# Mutating a helical minibinder against ribosomal protein bL25

The target, large ribosomal subunit protein bL25 from Caldanaerobacter subterraneus subsp. tengcongensis: MQAITLEAVKRETGKSAARRLKNQGYVPAIMYGKDMTENIPLAVEYTKLQKLLQKYGRNVLLNVVVNGTTHTALIKEIQEDTLKGKIIHVDFQRVSMYEEIEATVPLRFEGIGLIESKGGIVQHQLWELTVESLPDKIPQEIVVDLSHLEIGDTLFVKDIPVPEGVKVLDDPEEIVVSILVPKEAGEEEEEEGEGTAEG

The starting binder, 78 residues long: NPLVAEGRRVLAELERAMAEDAPDEEIERLIQRLFEILQQLQREFPDDEEVQDAIHRIGRPYRKLVREHKRRKARRNQ

Modelled complex:
Amino acid sequence: MQAITLEAVKRETGKSAARRLKNQGYVPAIMYGKDMTENIPLAVEYTKLQKLLQKYGRNVLLNVVVNGTTHTALIKEIQEDTLKGKIIHVDFQRVSMYEEIEATVPLRFEGIGLIESKGGIVQHQLWELTVESLPDKIPQEIVVDLSHLEIGDTLFVKDIPVPEGVKVLDDPEEIVVSILVPKEAGEEEEEEGEGTAEG
Amino acid sequence: NPLVAEGRRVLAELERAMAEDAPDEEIERLIQRLFEILQQLQREFPDDEEVQDAIHRIGRPYRKLVREHKRRKARRNQ
């Protein structure tokens, strides 16, 4: 709940400047949002950002400090090198603590082992939810307990318990998980069409 | 983790196929392959924090690409 301080510096824009920052261990960033008429190009230290994300998660509330001025912000987007998974750019969204904002929250599943002991296979369709809430109410994750599900059950977005003050924006009828039976060895049936594409 | 690396390679192939407007059949094959990799990662490594983080980091762009593919198909069928 407490905002975490992250030091940032203003940066020059352009490919040459961005490359120099990366060579110095910085990640190019930009800040935009509440009460800003222009975006602020920034840079943050890669290792500090990475440690912050590892410890607190992506939805951590930040105090981004630029030239001694503090901006309350959330991470809006992270761009990664797909193959290496390294962060190459970050969007910070400046927020008001009194206005709701949209965020994406990862789902963490529990109880898979119990379903597997019953002979079921958990097919995951959704690994995150899009929510709306005040900035300090955004959860870092939502735990989905599957232990009560039976083979043949489907868990939908509307069935996911969310904390108070959090509104789910995803379609309530979107599938989160399905509990299936194993198929015979050496055969693979085509999936029923809708489930694959709802990811 | 070699399965995570495979997932990232398939995601990169999917990104390229979408950018190059590849045939629907190729894009859908990549979507299905990545789906299968994500299922396998979730099943085999349920308590591995690094793998769970990778699933979410792969899954987010995957979901966006699947939605974009459906939108492109719907527009072509108008």

Let's begin with the site. Binder helices 2 and 3 met the target's stretch from Q123 to E128, including the tryptophan W127. Helix 1 lay against the target loop at T82 and L83, while basic residues of helix 3 paired with target acids.

Every structure and binding effect here was computed, and none was measured. Each candidate was built on, and compared with, the best design so far, which we'll call the reference. Residues belong to the binder unless marked as the target's.

## R60N/Y62L/V66F

For R60N/Y62L/V66F, the predicted call was far worse. R60 had formed a salt bridge with target E128, and Y62 had rested against target W127. N60 still touched the glutamate without the charge pairing, L62 lost hold of the tryptophan, and F66 reached target A197. Either loss could have mattered.

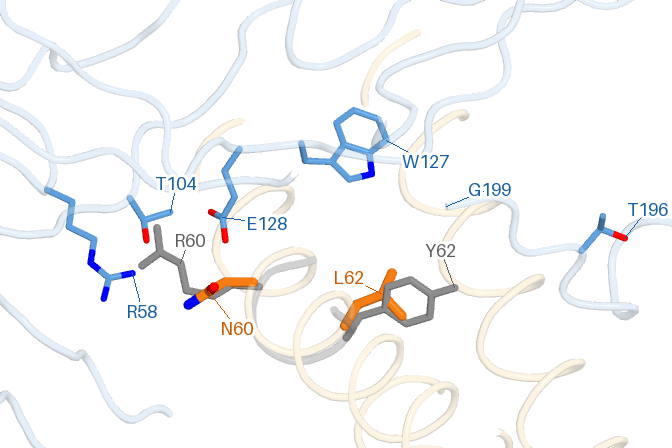
R60N/Y62L near target R58, W127 and E128, with old side chains gray, new ones orange and target residues blue. Throughout, dashed lines are the polar contacts of just the one model drawn; the discussion ignores those that don't recur across predictions.

## Q32R/F35K/Q39N/H56R

What Q32R/F35K/Q39N/H56R did to predicted binding was reduce it. K35 and N39 added hydrogen bonds to target Q125 and Q123, and R32 made no lasting contact. But H56 had bonded to the target backbone at L107 and W127, and arginine kept neither bond, which plausibly outweighed the gains.

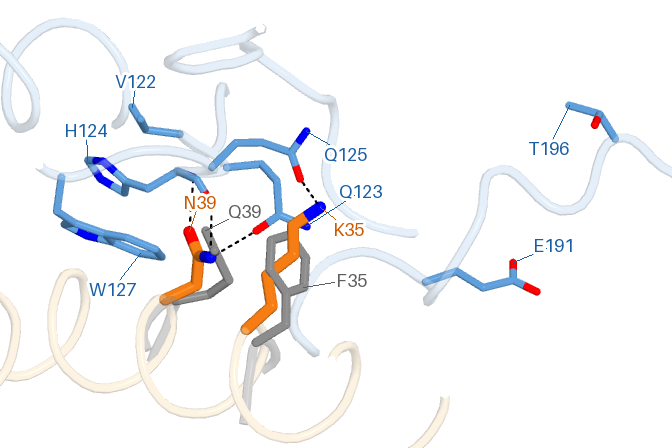
F35K/Q39N beside target Q123, H124 and Q125.

## F35L/Q39N/Q42M

F35L/Q39N/Q42M was expected to strengthen the complex, and it became the reference. Position 35 traded target Q123 and Q125 for W127. M42 touched target F109, H124 and W127, where glutamine had reached only the histidine. N39 preserved the bond to the backbone of target H124. Nonpolar side chains suit aromatic neighbours, but no single mutation could claim the credit.

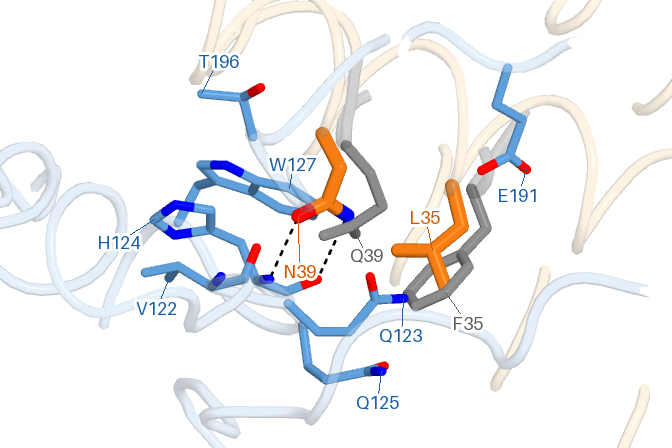
F35L/Q39N beside target Q123, H124, Q125 and W127.

## R43N/R60K/Y62Q

Once R43N/R60K/Y62Q was in the sequence, predicted affinity was about unchanged, so the reference stayed. Positions 43 and 62, previously marginal, gained hydrogen bonds: N43 to target H124 and the V122 backbone, Q62 to target W127. K60, however, lost the salt bridge to target E128. Perhaps these effects cancelled.

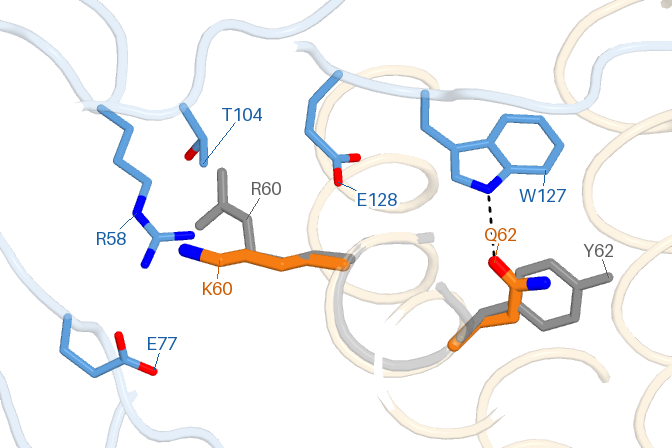
R60K/Y62Q near target R58, W127 and E128.

## Q40S/R43W/R60L/R67Y

On Q40S/R43W/R60L/R67Y, the computed verdict was far worse. The binder could not be placed reliably, so there were no new contacts to interpret. Removing the arginines that had paired with target E128 and D170 was one possible cause.

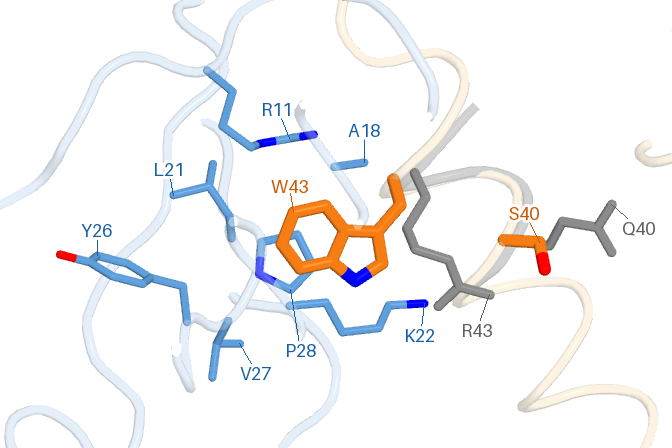
Q40S/R43W near target L21, K22 and Y26, with the old binder laid onto the new pose.

## L35F/L38M/M42Q

L35F/L38M/M42Q did essentially nothing to modelled binding and was not kept. Positions 35 and 42 returned to their starting residues and let go of target W127, while M38 touched it as leucine had. This tempers our nonpolar explanation: the retained N39 may have mattered, or M38 may have compensated.

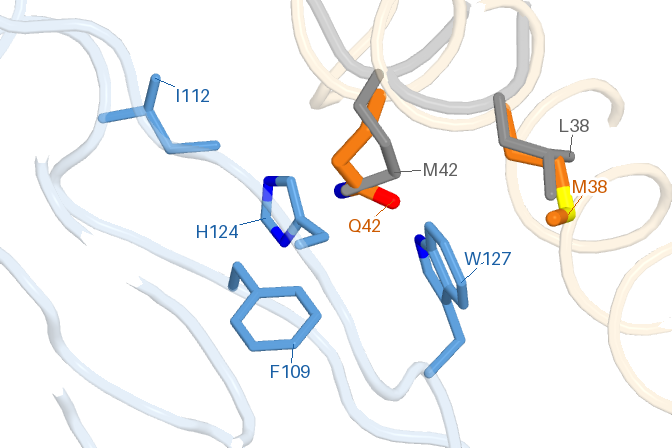
L38M/M42Q beside target F109, H124 and W127.

## N39H/R60N/R63T

N39H/R60N/R63T probably weakened the predicted complex. The binder shifted, and the backbone bond from position 39 moved from target H124 to V122. N60 and T63 made hydrogen bonds, but the arginines' salt bridges to target E128, D170 and E174 were gone. Short neutral side chains may have served that acidic patch less well.

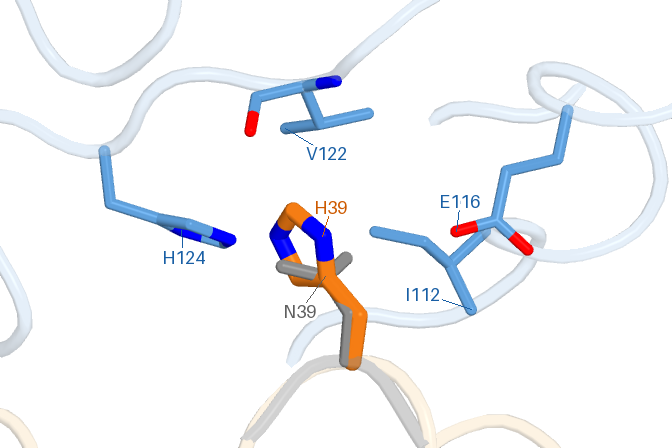
N39H near target I112, V122 and H124, with the old binder laid onto the new pose.

## R16E/L35F/M42Q/R60S

With R16E/L35F/M42Q/R60S in place, computed affinity was much the same, and the reference stood. E16 stayed off the interface, and S60 replaced the salt bridge to target E128 with a hydrogen bond, so that charge pair looked dispensable. Restoring F35 and Q42 again gave up packing against target W127 at no evident net cost.

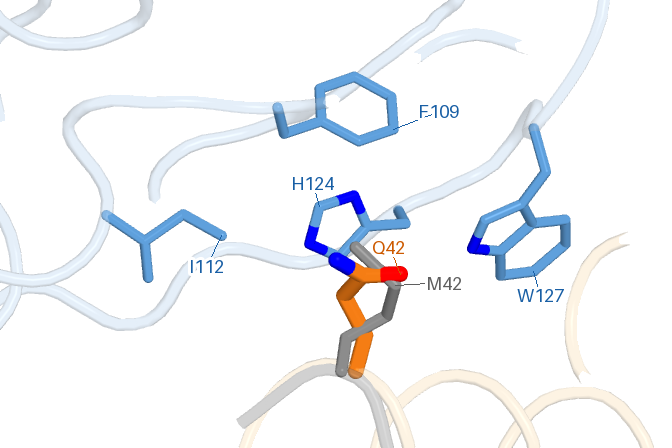
M42Q beside target F109, H124 and W127.

## R8Y/L38M/R63K

For R8Y/L38M/R63K, the predicted call was no real difference, and nothing was carried forward. Y8 kept target T82 but lost L83, and M38 stayed against target W127. K63 gave up the salt bridge to target E174, kept the one to D170 and added a hydrogen bond to T130. Retaining a positive charge may have been enough.

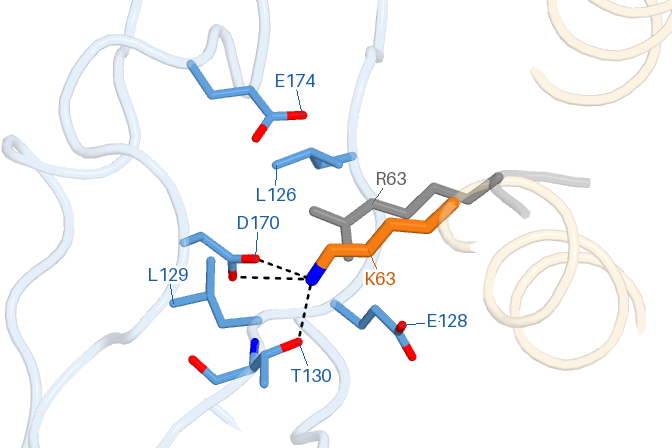
R63K among target L126, T130, D170 and E174.

## R8F/L38F/R43M

What R8F/L38F/R43M did to predicted binding was reduce it sharply. No trustworthy arrangement of the complex emerged. R8 had bonded to the backbone of target T82, and L38 had sat against target W127. A rigid ring at 38 might have crowded the tryptophan, but that remained a guess.

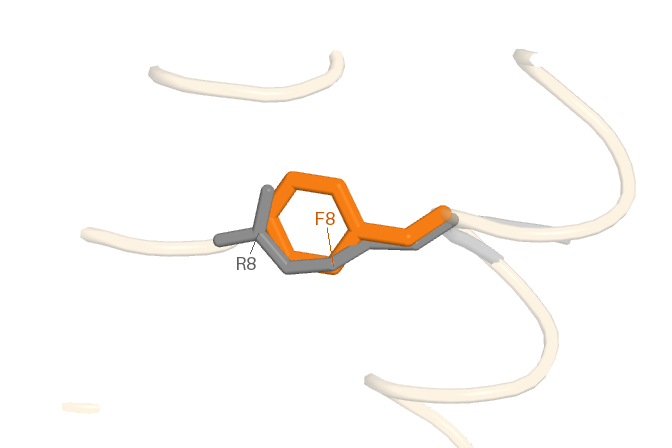
R8F with the old binder laid onto the new pose and no target residue close enough to draw.

## E25A/R60H/P61N/R75A

E25A/R60H/P61N/R75A was expected to strengthen the complex, and all four mutations entered the reference. R60 had paired with target E128 while sitting near the positive target R58. H60 hydrogen-bonded to the glutamate without that likely repulsion, and R63 now leaned on the glutamate too. The other three positions made no stable contact, although removing a proline could have steadied helix 3.

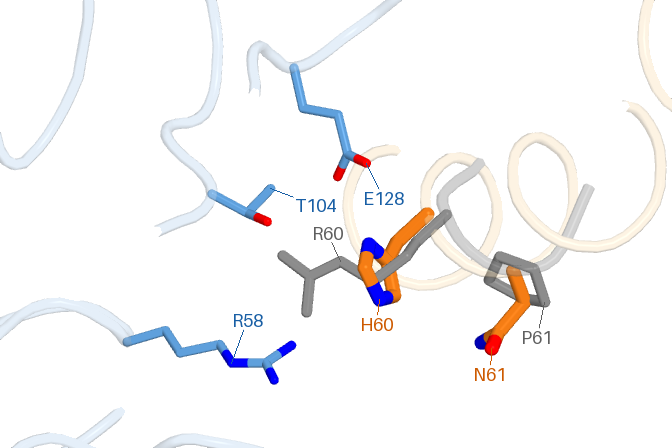
R60H/P61N near target R58, T104 and E128.

## N39S/R57N/H60N/R67Q

Once N39S/R57N/H60N/R67Q was in the sequence, predicted affinity was much lower. Positions 57 and 67 lost their salt bridges to target E80 and D170. S39 kept its bond to the target backbone but lost its packing, and N60 touched target E128 without a hydrogen bond. Several losses may have added up.

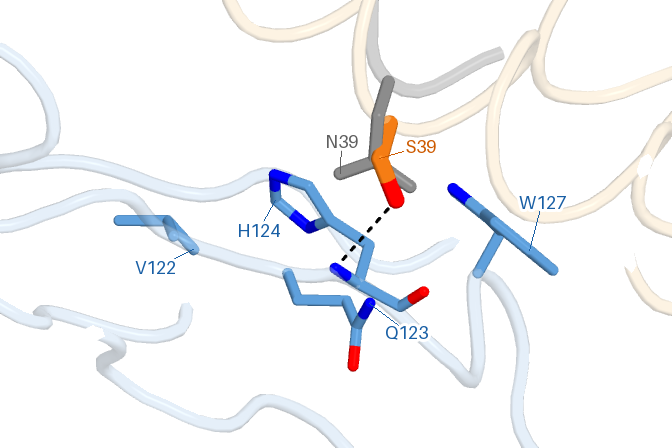
N39S beside target Q123 and H124.

## L38F/H56Q/H60R

On L38F/H56Q/H60R, the computed verdict was far worse. F38 still met target W127, Q56 moved its backbone bond from target L107 to W127, and R60 brought positive charge back beside target R58. R63 also lost its salt bridge to target E128. Any of the three mutations could have contributed.

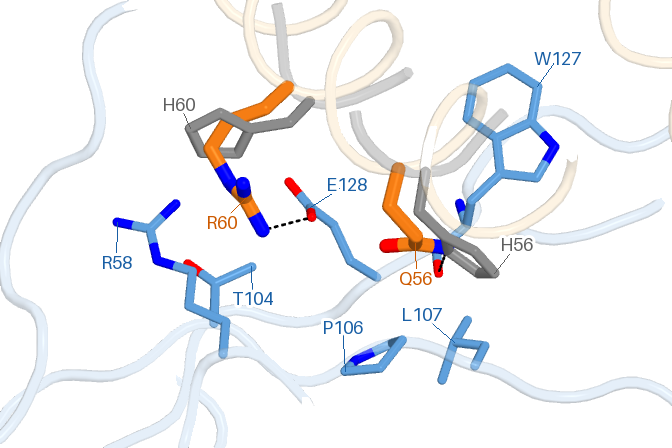
H56Q/H60R among target R58, L107, W127 and E128.

## R9V/H56Y/R63Y

R9V/H56Y/R63Y reduced modelled binding. V9 settled against target L83, and Y56 kept the backbone bond to target L107 while losing P106. Y63 offered a hydrogen bond to target D170 in place of salt bridges to target E128, D170 and E174, making the lost charge a reasonable suspect.

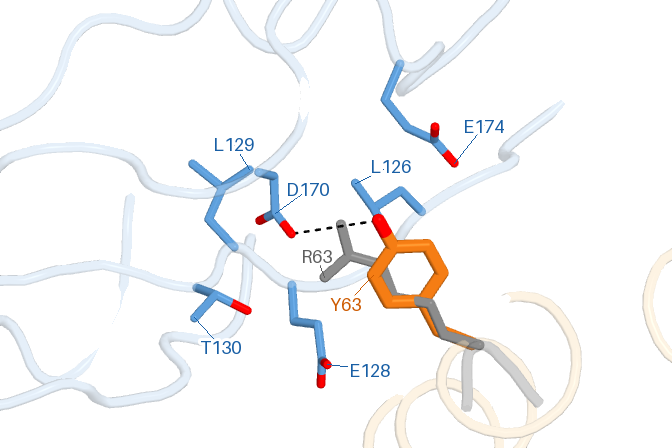
R63Y among target L126, E128, D170 and E174.

## E44L/G59A/L65A

E44L/G59A/L65A was expected to strengthen the complex slightly, and it became the reference. G59 had only grazed target W127, whereas alanine's methyl group rested on it. Alanine also favors helices more than glycine does. Positions 44 and 65 had no persistent target contact, so G59A offered the simplest explanation, though it was never tested alone.

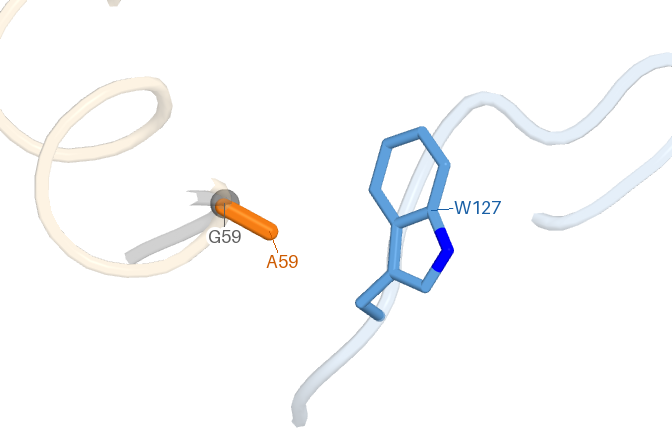
G59A beside target W127.

## What this target wants from a binder

The best design combined F35L/Q39N/Q42M, E25A/R60H/P61N/R75A and E44L/G59A/L65A, and was predicted to bind far better than the start.

Its sequence: NPLVAEGRRVLAELERAMAEDAPDAEIERLIQRLLEILNQLMRLFPDDEEVQDAIHRIAHNYRKAVREHKRRKAARNQ

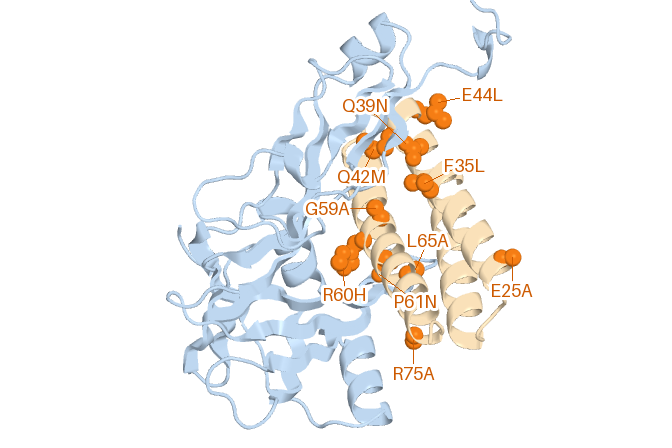
The final complex, with the target pale blue, the binder pale orange and side chains that differ from the start as orange spheres.

So what should we take away, remembering that mutations always came in groups? The predictions favored aliphatic packing around target W127, supplied by L35, L38, M42, I55 and A59, although F35 with Q42 was tolerated. Beside that patch, they favored N39 and H56 bonding to the target backbone, and H60 bonding to target E128. Basic residues at 57, 63, 64 and 67 matched the target's acids, while R8, L11, A12 and E15 covered the loop at target T82 and L83.

The predictions argued against phenylalanine at 38, asparagine at 60, replacing H56, and removing the positive charge at 57, 63 or 67, each of which appeared only in candidates that fell, or probably fell, behind. Overall, they favored modest nonpolar side chains on the target's tryptophan and positive charges facing its acids, with histidine at 60, where the target had an arginine of its own nearby.